Designing a minibinder for the nucleoid-associated protein B1H07_02705

How does a small protein cover a surface where oily phenylalanine, methionine and leucine side chains lie among polar and charged ones? It has to bury the former without stranding the latter away from water. That is the problem posed by this largely helical site on the nucleoid-associated protein B1H07_02705 from Campylobacterota.

The target: MFDPKDMSGMFEKLQEYSKQAREEQSQQIFNSSVGGGMVDISINGINEVVELNIDDELLDDKDSLKILLISAINDVLKQAEKNKEQQAVSLLSKVSPKTTE

The starting binder, 93 residues long: SLSIKEQLQLAVNDVVAKGERKDAFQMIDEMERKVEAGEKPATIKKQLHKKYPAPALRKLIDDLIHLVDFALKNGYRDGIPALFMLVRAMANQ

Here is the predicted structure of the unmutated complex.
């Protein structure tokens, strides 16, 4: 049975956490550079691509371009996912009794 | 008396102690999807009770639906994703 005042207090903290996390995510940048710098990509924490650079030498080599793009995209997506996992651990740490002895 | 966080942790710990962690993650994912789709908490509760009849999971469903229903009725919708993140983190310990 949950007391309404306690529920309000908890959701006020959860809302503040969500707002703060969203602001942090939109400002975060994840970068990958592959092929010796021939493909560079950056995404933010809400998975929007914010920069993409492709070396002109790749424009005539479709197979190499595809391989490097896939590698770069997968790398930044992996970085973003790791960051979201770290954020979940941070939330648990802030509200878990066992981590604040 | 126990805080809401402590009460949630106890419910999650009971689910984990009974070997139902995998079902708990599945249930939490389903509940979140149904809430995001706009399904009513009472309807979600009935559906999930039918699918997850184990007593520990039933208790966790009841607790989460109570909190979700409160959030929707009192203007705390934006806190619901963090609630699910918190409960997933508790289950993953």
């Amino acid at each position: 049975m949950f007391d309404p005042k306690d529920m309000s207090g908890m959701f006020e903290k959860l809302q503040e956490y969500s707002k703060q996390a969203r602001e942090e995510q939109s400002q975060q940048i994840f970068n990958s550079s592959v092929g010796g710098g021939m493909v560079d990509i950056s995404i933010n924490g809400i998975n929007e691509v914010v920069e993409l650079n492709i070396d002109d030498e790749l424009l005539d080599d479709k197979d190499s371009l595809k391989i490097l793009l896939i590698s770069a995209i997968n790398d930044v997506l992996k970085q973003a996912e790791k960051n979201k996992e770290q954020q979940a651990v941070s939330l648990l740490s802030k509200v878990s009794p066992k981590t604040t002895e | 008396s126990l805080s809401i966080k402590e009460q949630l942790q106890l419910a999650v710990n009971d689910v984990v102690a009974k070997g139902e962690r995998k079902d708990a993650f599945q249930m939490i994912d389903e509940m979140e999807r149904k809430v995001e789709a706009g399904e009513k908490p009472a309807t979600i509760k009935k559906q999930l009770h039918k699918k997850y009849p184990a007593p520990a999971l039933r208790k966790l469903i009841d607790d989460l639906i109570h909190l979700v229903d409160f959030a929707l009725k009192n203007g705390y919708r934006d806190g619901i994703p963090a609630l699910f993140m918190l409960v997933r983190a508790m289950a993953n310990q």

Every structure and outcome here reflects a computed view of the interface, not a laboratory measurement. Each trial edits the binder and is compared with the current lead, the best design so far.

1. Do tyrosine in place of Phe70 and serine in place of Arg77 improve or worsen binding? Phe70, in helix 4, touches target Pro4, Met7, Ser8 and Phe11; Arg77, in helix 5, grazes target Gln15. Neither: the prediction looks neutral, and the starting design stays. Tyr70 gives up only target Pro4, so the retained ring probably does much the same job.

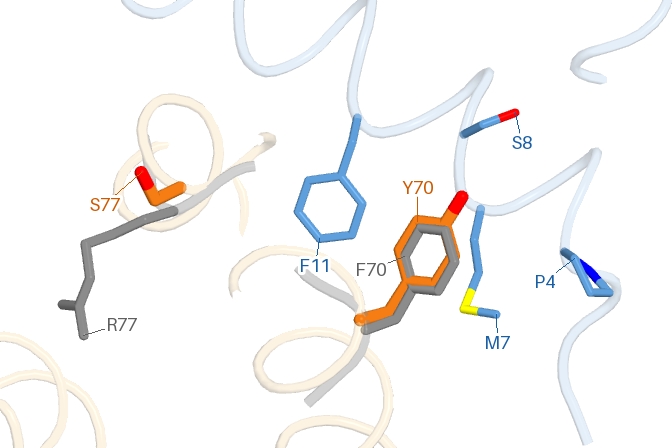
Tyrosine (orange) in place of binder Phe70 (gray), with target Pro4, Met7, Ser8 and Phe11 (blue). Dashes in these pictures mark polar contacts in a single prediction; some don't hold up in repeat predictions, and the text doesn't count them.

2. In helix 4, binder His66 touches target Phe2, and binder Leu67 meets target Phe2, Met7, Met10 and Phe11. Do glutamate in place of His66 and alanine in place of Leu67 make a weaker binder? No, predicted binding is about unchanged, and neither edit is kept. Ala67 retains only target Met7 and Phe11, but Glu66 reaches target Met1 as well as Phe2, perhaps compensating.

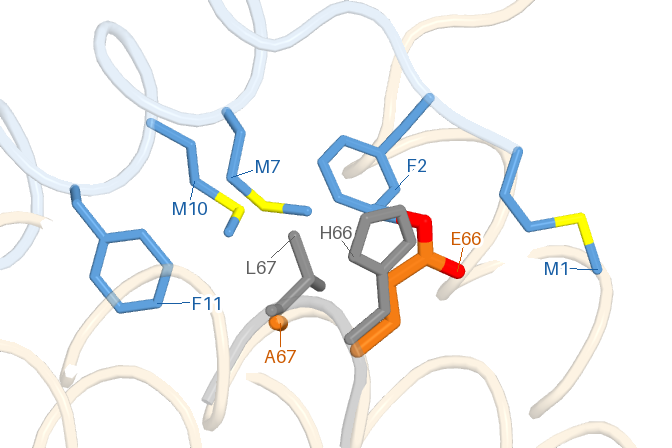
Alanine in place of Leu67 and glutamate in place of His66, with target Met1, Phe2, Met7 and Phe11.

3. Do phenylalanine in place of Ile4 and phenylalanine in place of His66 cost us anything? Ile4, in helix 1, contacts target Phe2, Asp6, Met7 and Met10, sharing Phe2 with binder His66. No, modelled binding holds, and the current lead stands. The rings newly reach target Phe11 and Met7 respectively, but losses elsewhere, including binder Leu67's contact with target Met10, may cancel the benefit.

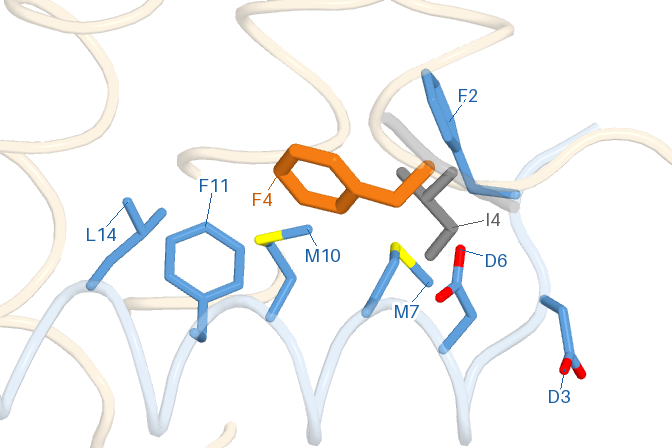
Phenylalanine in place of Ile4, with target Phe2, Asp6, Met7, Met10 and Phe11.

4. Binder Tyr76, in helix 5, lies against target Ser8, Phe11, Glu12 and Gln15, sharing Ser8 and Phe11 with binder Phe70. Do alanine in place of Phe70 and glutamate in place of Tyr76 help or hurt? They worsen predicted binding and are dropped. Ala70 touches only target Met7, and Glu76 only target Phe11 and Gln15. Removing both rings probably leaves this target helix poorly covered.

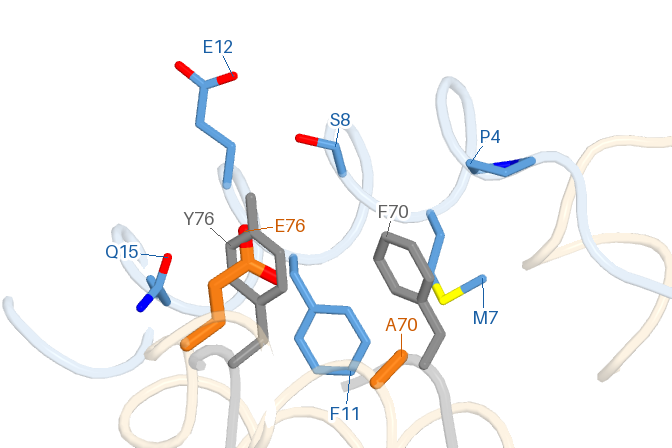
Glutamate in place of Tyr76 and alanine in place of Phe70, with target Met7, Ser8, Phe11 and Gln15.

5. Is binding weaker with valine in place of Leu67 and lysine in place of Gly79? Leu67 sits among the target's phenylalanines and methionines, while Gly79, in helix 5, skims target Phe11, Leu14, Gln15 and Ser18. Yes, it is predicted to be far weaker, so both are discarded. Val67 keeps only target Phe11, Lys79 meets target Phe11 and Gln15, and binder Leu83 and Leu86 lose target Leu14 and Leu91 respectively. Lysine may be wedging the helices apart, though either edit could contribute.

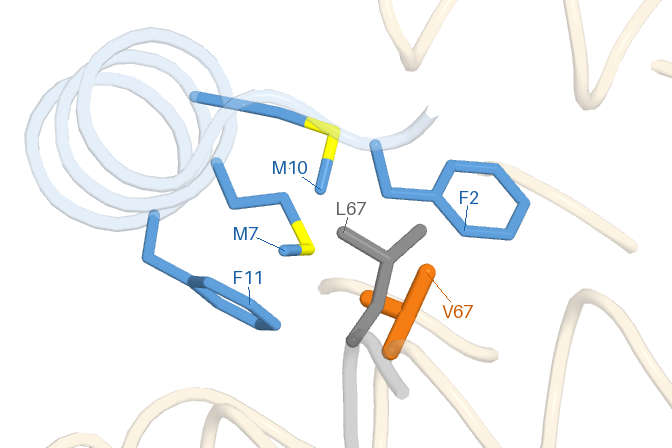
Valine in place of Leu67, with target Phe2, Met7, Met10 and Phe11.

6. Is there a price for serine in place of Gln9 and leucine in place of Tyr76? Gln9, in helix 1, has no lasting target contact, whereas Tyr76 spans target Ser8 to Gln15. No, computed binding holds, and we keep the current lead. Ser9 also stays clear, and Leu76 retains target Phe11 and Gln15, suggesting that a ring is dispensable here.

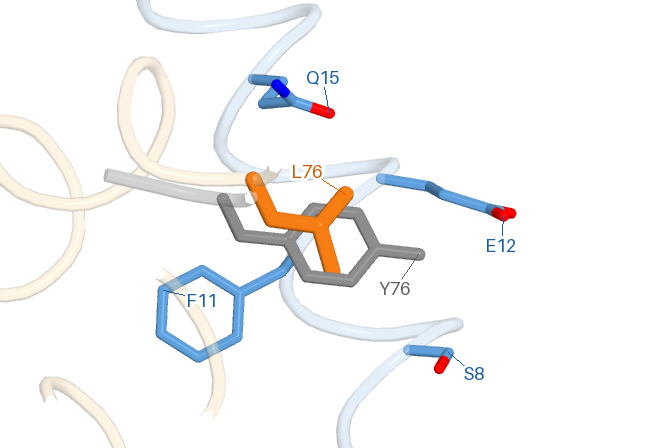
Leucine in place of Tyr76, with target Ser8, Phe11, Glu12 and Gln15.

7. Binder Asp78, in helix 5, touches target Gln15 and hydrogen-bonds through its backbone to target Ser18; binder Leu67 sits in the oily cluster. Do isoleucine in place of Leu67 and threonine in place of Asp78 improve or worsen binding? Neither, by prediction, so nothing carries forward. Ile67 loses target Met7 and Met10, while Thr78 hydrogen-bonds to Gln15 instead of Ser18. New hydrogen bonds elsewhere, to target Met1 and Ser8, may offset the lost packing.

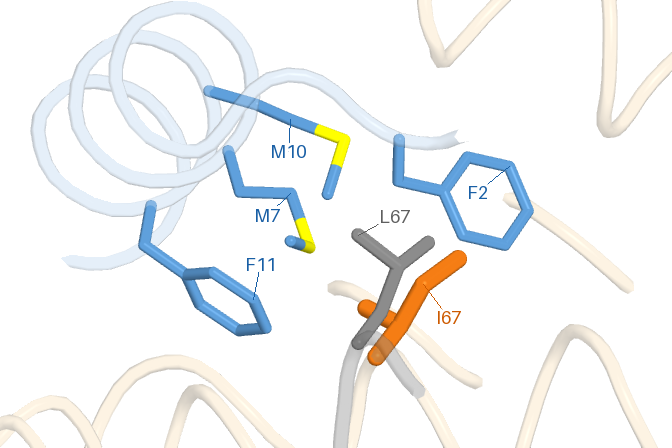
Isoleucine in place of Leu67, with target Phe2, Met7, Met10 and Phe11.

8. Do serine in place of Tyr76 and lysine in place of Ala89 weaken the binder? Tyr76 covers the patch around target Phe11, and Ala89, farther along helix 5, touches target Leu92. Yes, modelled binding is weaker, and the pair is dropped. Ser76 reaches only Phe11, Lys89 finds no stable partner, and binder Lys5 lets go of target Val95. Thinner contact with both target helices is a plausible cause.

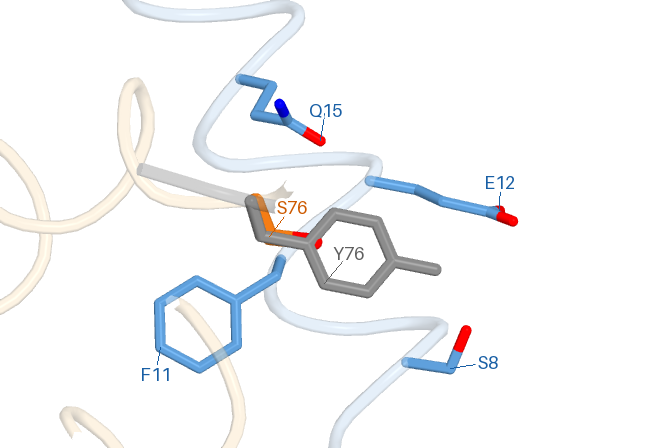
Serine in place of Tyr76, with target Ser8, Phe11, Glu12 and Gln15.

9. Binder Ile4 meets target Phe2, Asp6, Met7 and Met10; binder Leu86, in helix 5, meets target Leu91 and Leu92. Do threonine in place of Ile4 and isoleucine in place of Leu86 cost us anything? No, predicted binding gains, and this becomes the current lead. Both positions keep their partners, while Thr4 adds side-chain and backbone hydrogen bonds to target Asp6 and Ile86 reaches target Leu14. A hydroxyl suits a carboxylate, and isoleucine's branching may help bridge the target helices, but we cannot divide the credit.

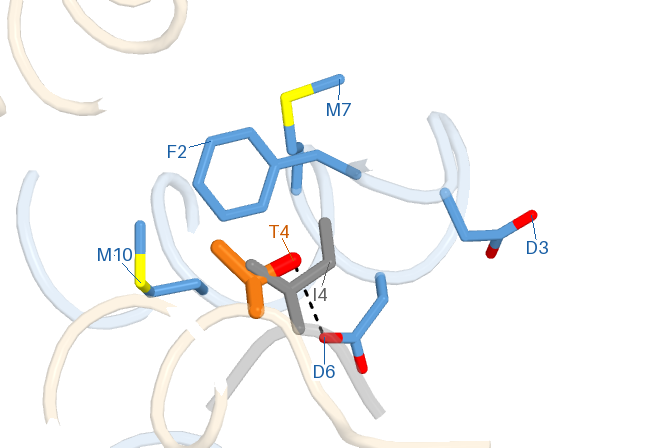
Threonine in place of Ile4, with target Phe2, Asp6, Met7 and Met10.

10. Does binding improve or worsen with alanine in place of Leu67 and leucine in place of Ile86? Leu67 contacts target Phe2, Met7, Met10 and Phe11; Ile86 contacts target Leu14, Leu91 and Leu92. It worsens in the prediction, so the current lead stays. Ala67 loses target Phe2 and Met10, and Leu86 loses target Leu14. Since Ala67 is tolerated in trial 2, suspicion leans toward position 86.

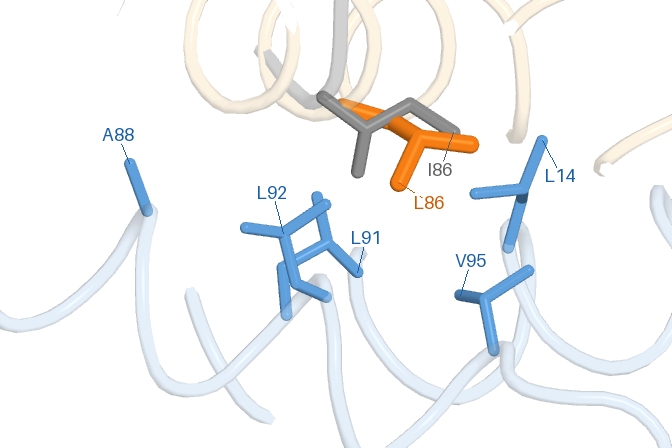
Leucine in place of Ile86, with target Leu14, Leu91 and Leu92.

11. Binder His66 rests against target Phe2, and binder Asp78 against target Gln15 and Ser18. Do isoleucine in place of His66 and serine in place of Asp78 make a weaker binder? No, expected binding is much the same, and neither is adopted. Ile66 still touches Phe2, and Ser78 hydrogen-bonds to Gln15 while keeping the backbone bond to Ser18. The aspartate's charge seems unnecessary.

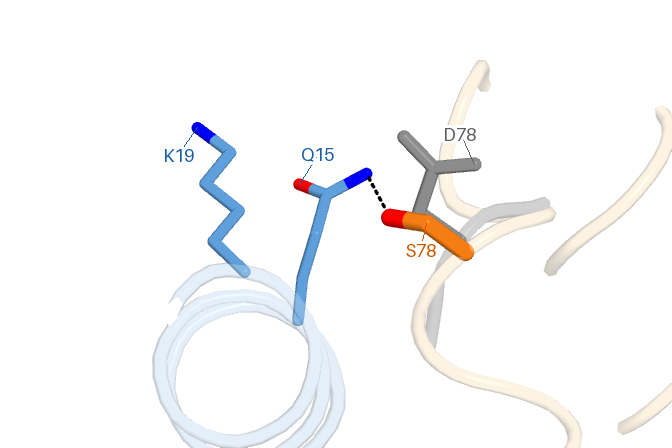
Serine in place of Asp78, with target Gln15 and Lys19.

12. Do we lose anything with arginine in place of Lys5 and tryptophan in place of Tyr76? Lys5, in helix 1, now touches target Leu92 and Val95, hydrogen-bonding to the Leu92 backbone; Tyr76 touches target Ser8, Phe11 and Glu12, hydrogen-bonding to Ser8. No, predicted binding holds, leaving the current lead in place. Both hydrogen bonds go, but the packing survives and Trp76 adds target Gln15, apparently an even trade.

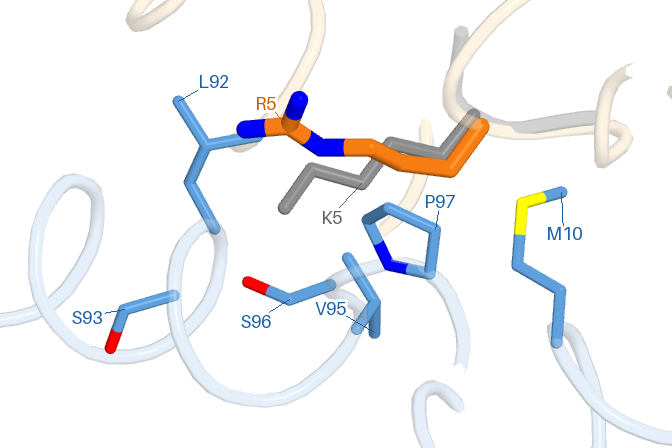
Arginine in place of Lys5, with target Met10, Leu92 and Val95.

13. Binder Lys5 lies against target Leu92 and Val95, and binder Gly79 has little hold on the target helix opposite. Do proline in place of Lys5 and alanine in place of Gly79 improve or worsen binding? They improve it in the prediction, and both join the current lead. Pro5 contacts target Met10 and Val95, and Ala79 contacts target Leu14 and Gln15, although binder Thr4 trades its hydrogen bonds to target Asp6 for one to the target's Met7 backbone. Proline often suits a helix's first turn, and alanine can steady a helix while filling a small gap; either could explain the gain.

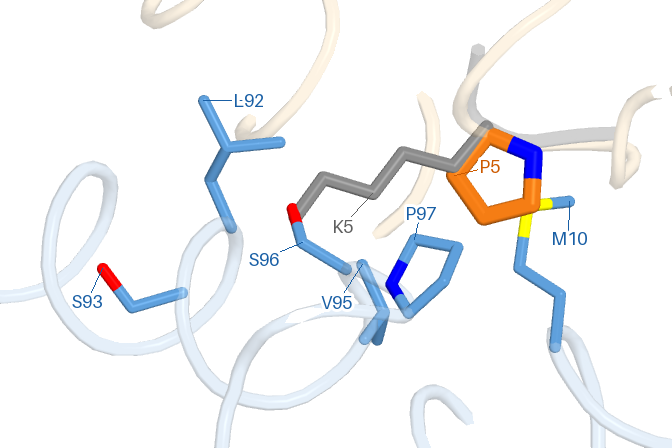
Proline in place of Lys5, with target Met10, Leu92 and Val95.

14. Do alanine in place of Ser3 and aspartate in place of Glu6 weaken binding? Ser3, in a loop, brushes target Asp6 and Pro97; Glu6, in helix 1, touches target Pro97. No, computed binding is essentially unchanged, and the edits are set aside. Both new residues contact Pro97, which suggests a tolerant edge of the interface.

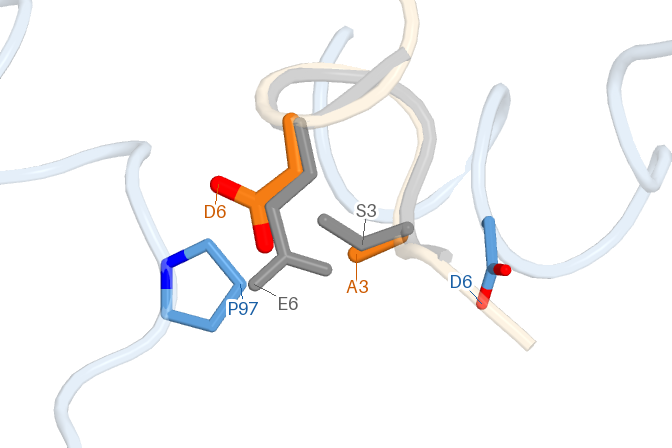
Alanine in place of Ser3 and aspartate in place of Glu6, with target Asp6 and Pro97.

15. Binder Ser3 only skirts target Asp6 and Pro97, while binder Leu67 still fills the oily cluster. Is there a cost to threonine in place of Ser3 and alanine in place of Leu67? No, modelled binding holds, as does the current lead. Ala67 again loses target Phe2 and Met10, but Thr3 settles against target Asp6 and binder Ala79 gains target Phe11, possibly making up the difference.

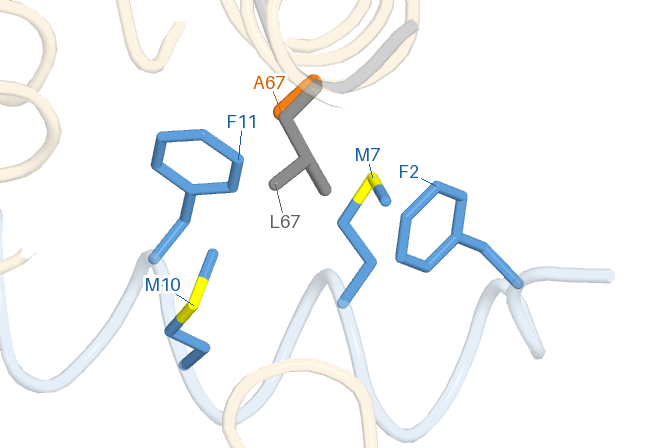
Alanine in place of Leu67, with target Phe2, Met7, Met10 and Phe11.

16. Do glutamate in place of Ala79 and leucine in place of Ile86 help or hurt? Ala79 meets target Leu14 and Gln15; Ile86 links target Leu14, Leu91 and Leu92. They hurt predicted binding and are discarded. Leu86 exchanges target Leu14 for Val95. Glu79 keeps alanine's partners, but binder Gly75, Tyr76 and Asp78 lose interactions with target Gln15. Crowding by a charged side chain, the lost Leu14 contact, or both may be responsible.

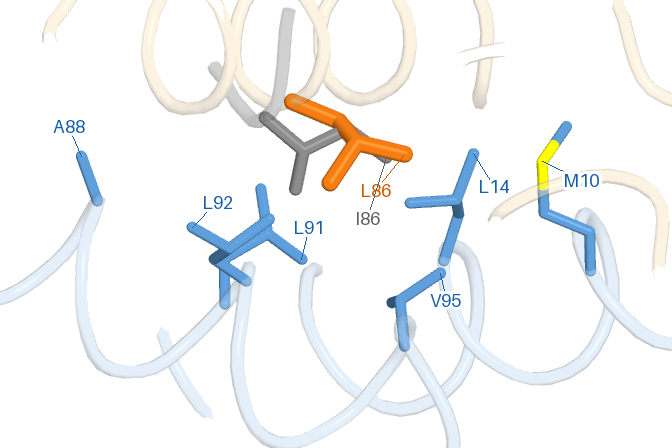
Leucine in place of Ile86, with target Leu14, Leu91, Leu92 and Val95.

17. Is the binder weaker with threonine in place of Leu8 and asparagine in place of Tyr76? Leu8, in helix 1, grazes target Phe2; Tyr76 covers target Ser8, Phe11, Glu12 and Gln15. No, predicted binding stays about level, and neither edit is kept. Thr8 remains marginal, while Asn76 touches Phe11 and hydrogen-bonds to Gln15. Binder Thr4 also regains its hydrogen bonds to target Asp6, perhaps helping offset the missing ring.

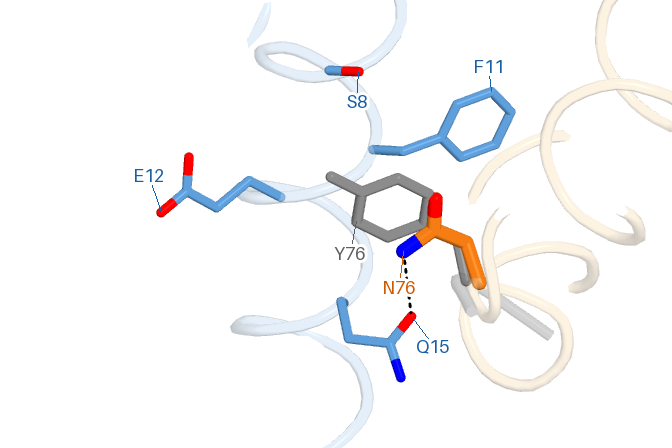
Asparagine in place of Tyr76, with target Ser8, Phe11, Glu12 and Gln15.

The best design overall comes from trial 13 and carries Thr4, Pro5, Ala79 and Ile86. It is predicted to bind far better than the start, with a confidently modelled interface.

Its sequence: SLSTPEQLQLAVNDVVAKGERKDAFQMIDEMERKVEAGEKPATIKKQLHKKYPAPALRKLIDDLIHLVDFALKNGYRDAIPALFMIVRAMANQ

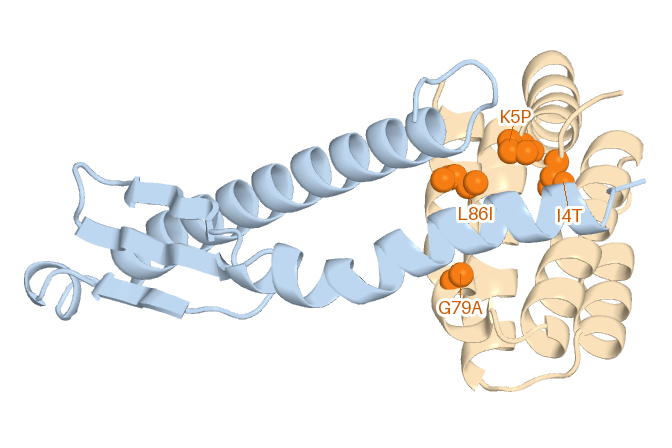
The final complex, with the target pale blue, the binder pale orange and side chains that differ from the start as orange spheres.

So what does this target want? The predictions favor a nonpolar cover over target Phe2, Met7, Met10 and Phe11, supplied largely by binder Thr4, Leu67 and an aromatic ring at position 70. They also favor side chains that touch both target helices, as binder Pro5 and Ile86 do, along with a hydroxyl at binder position 4 and a small alanine at 79. These gains come in pairs, Thr4 with Ile86 and Pro5 with Ala79, so no edit earns credit alone. A small polar residue at binder position 78 suits target Gln15, while position 66 accepts varied chemistry.

The predictions argue against long, charged side chains at binder position 79, a return to leucine at 86, stripping the rings from 70 and 76 together, and serine at 76 combined with lysine at 89. Binder position 76 otherwise tolerates leucine, tryptophan or asparagine. Position 67 tolerates isoleucine and sometimes alanine, but valine there, paired with lysine at 79, brings the largest predicted loss.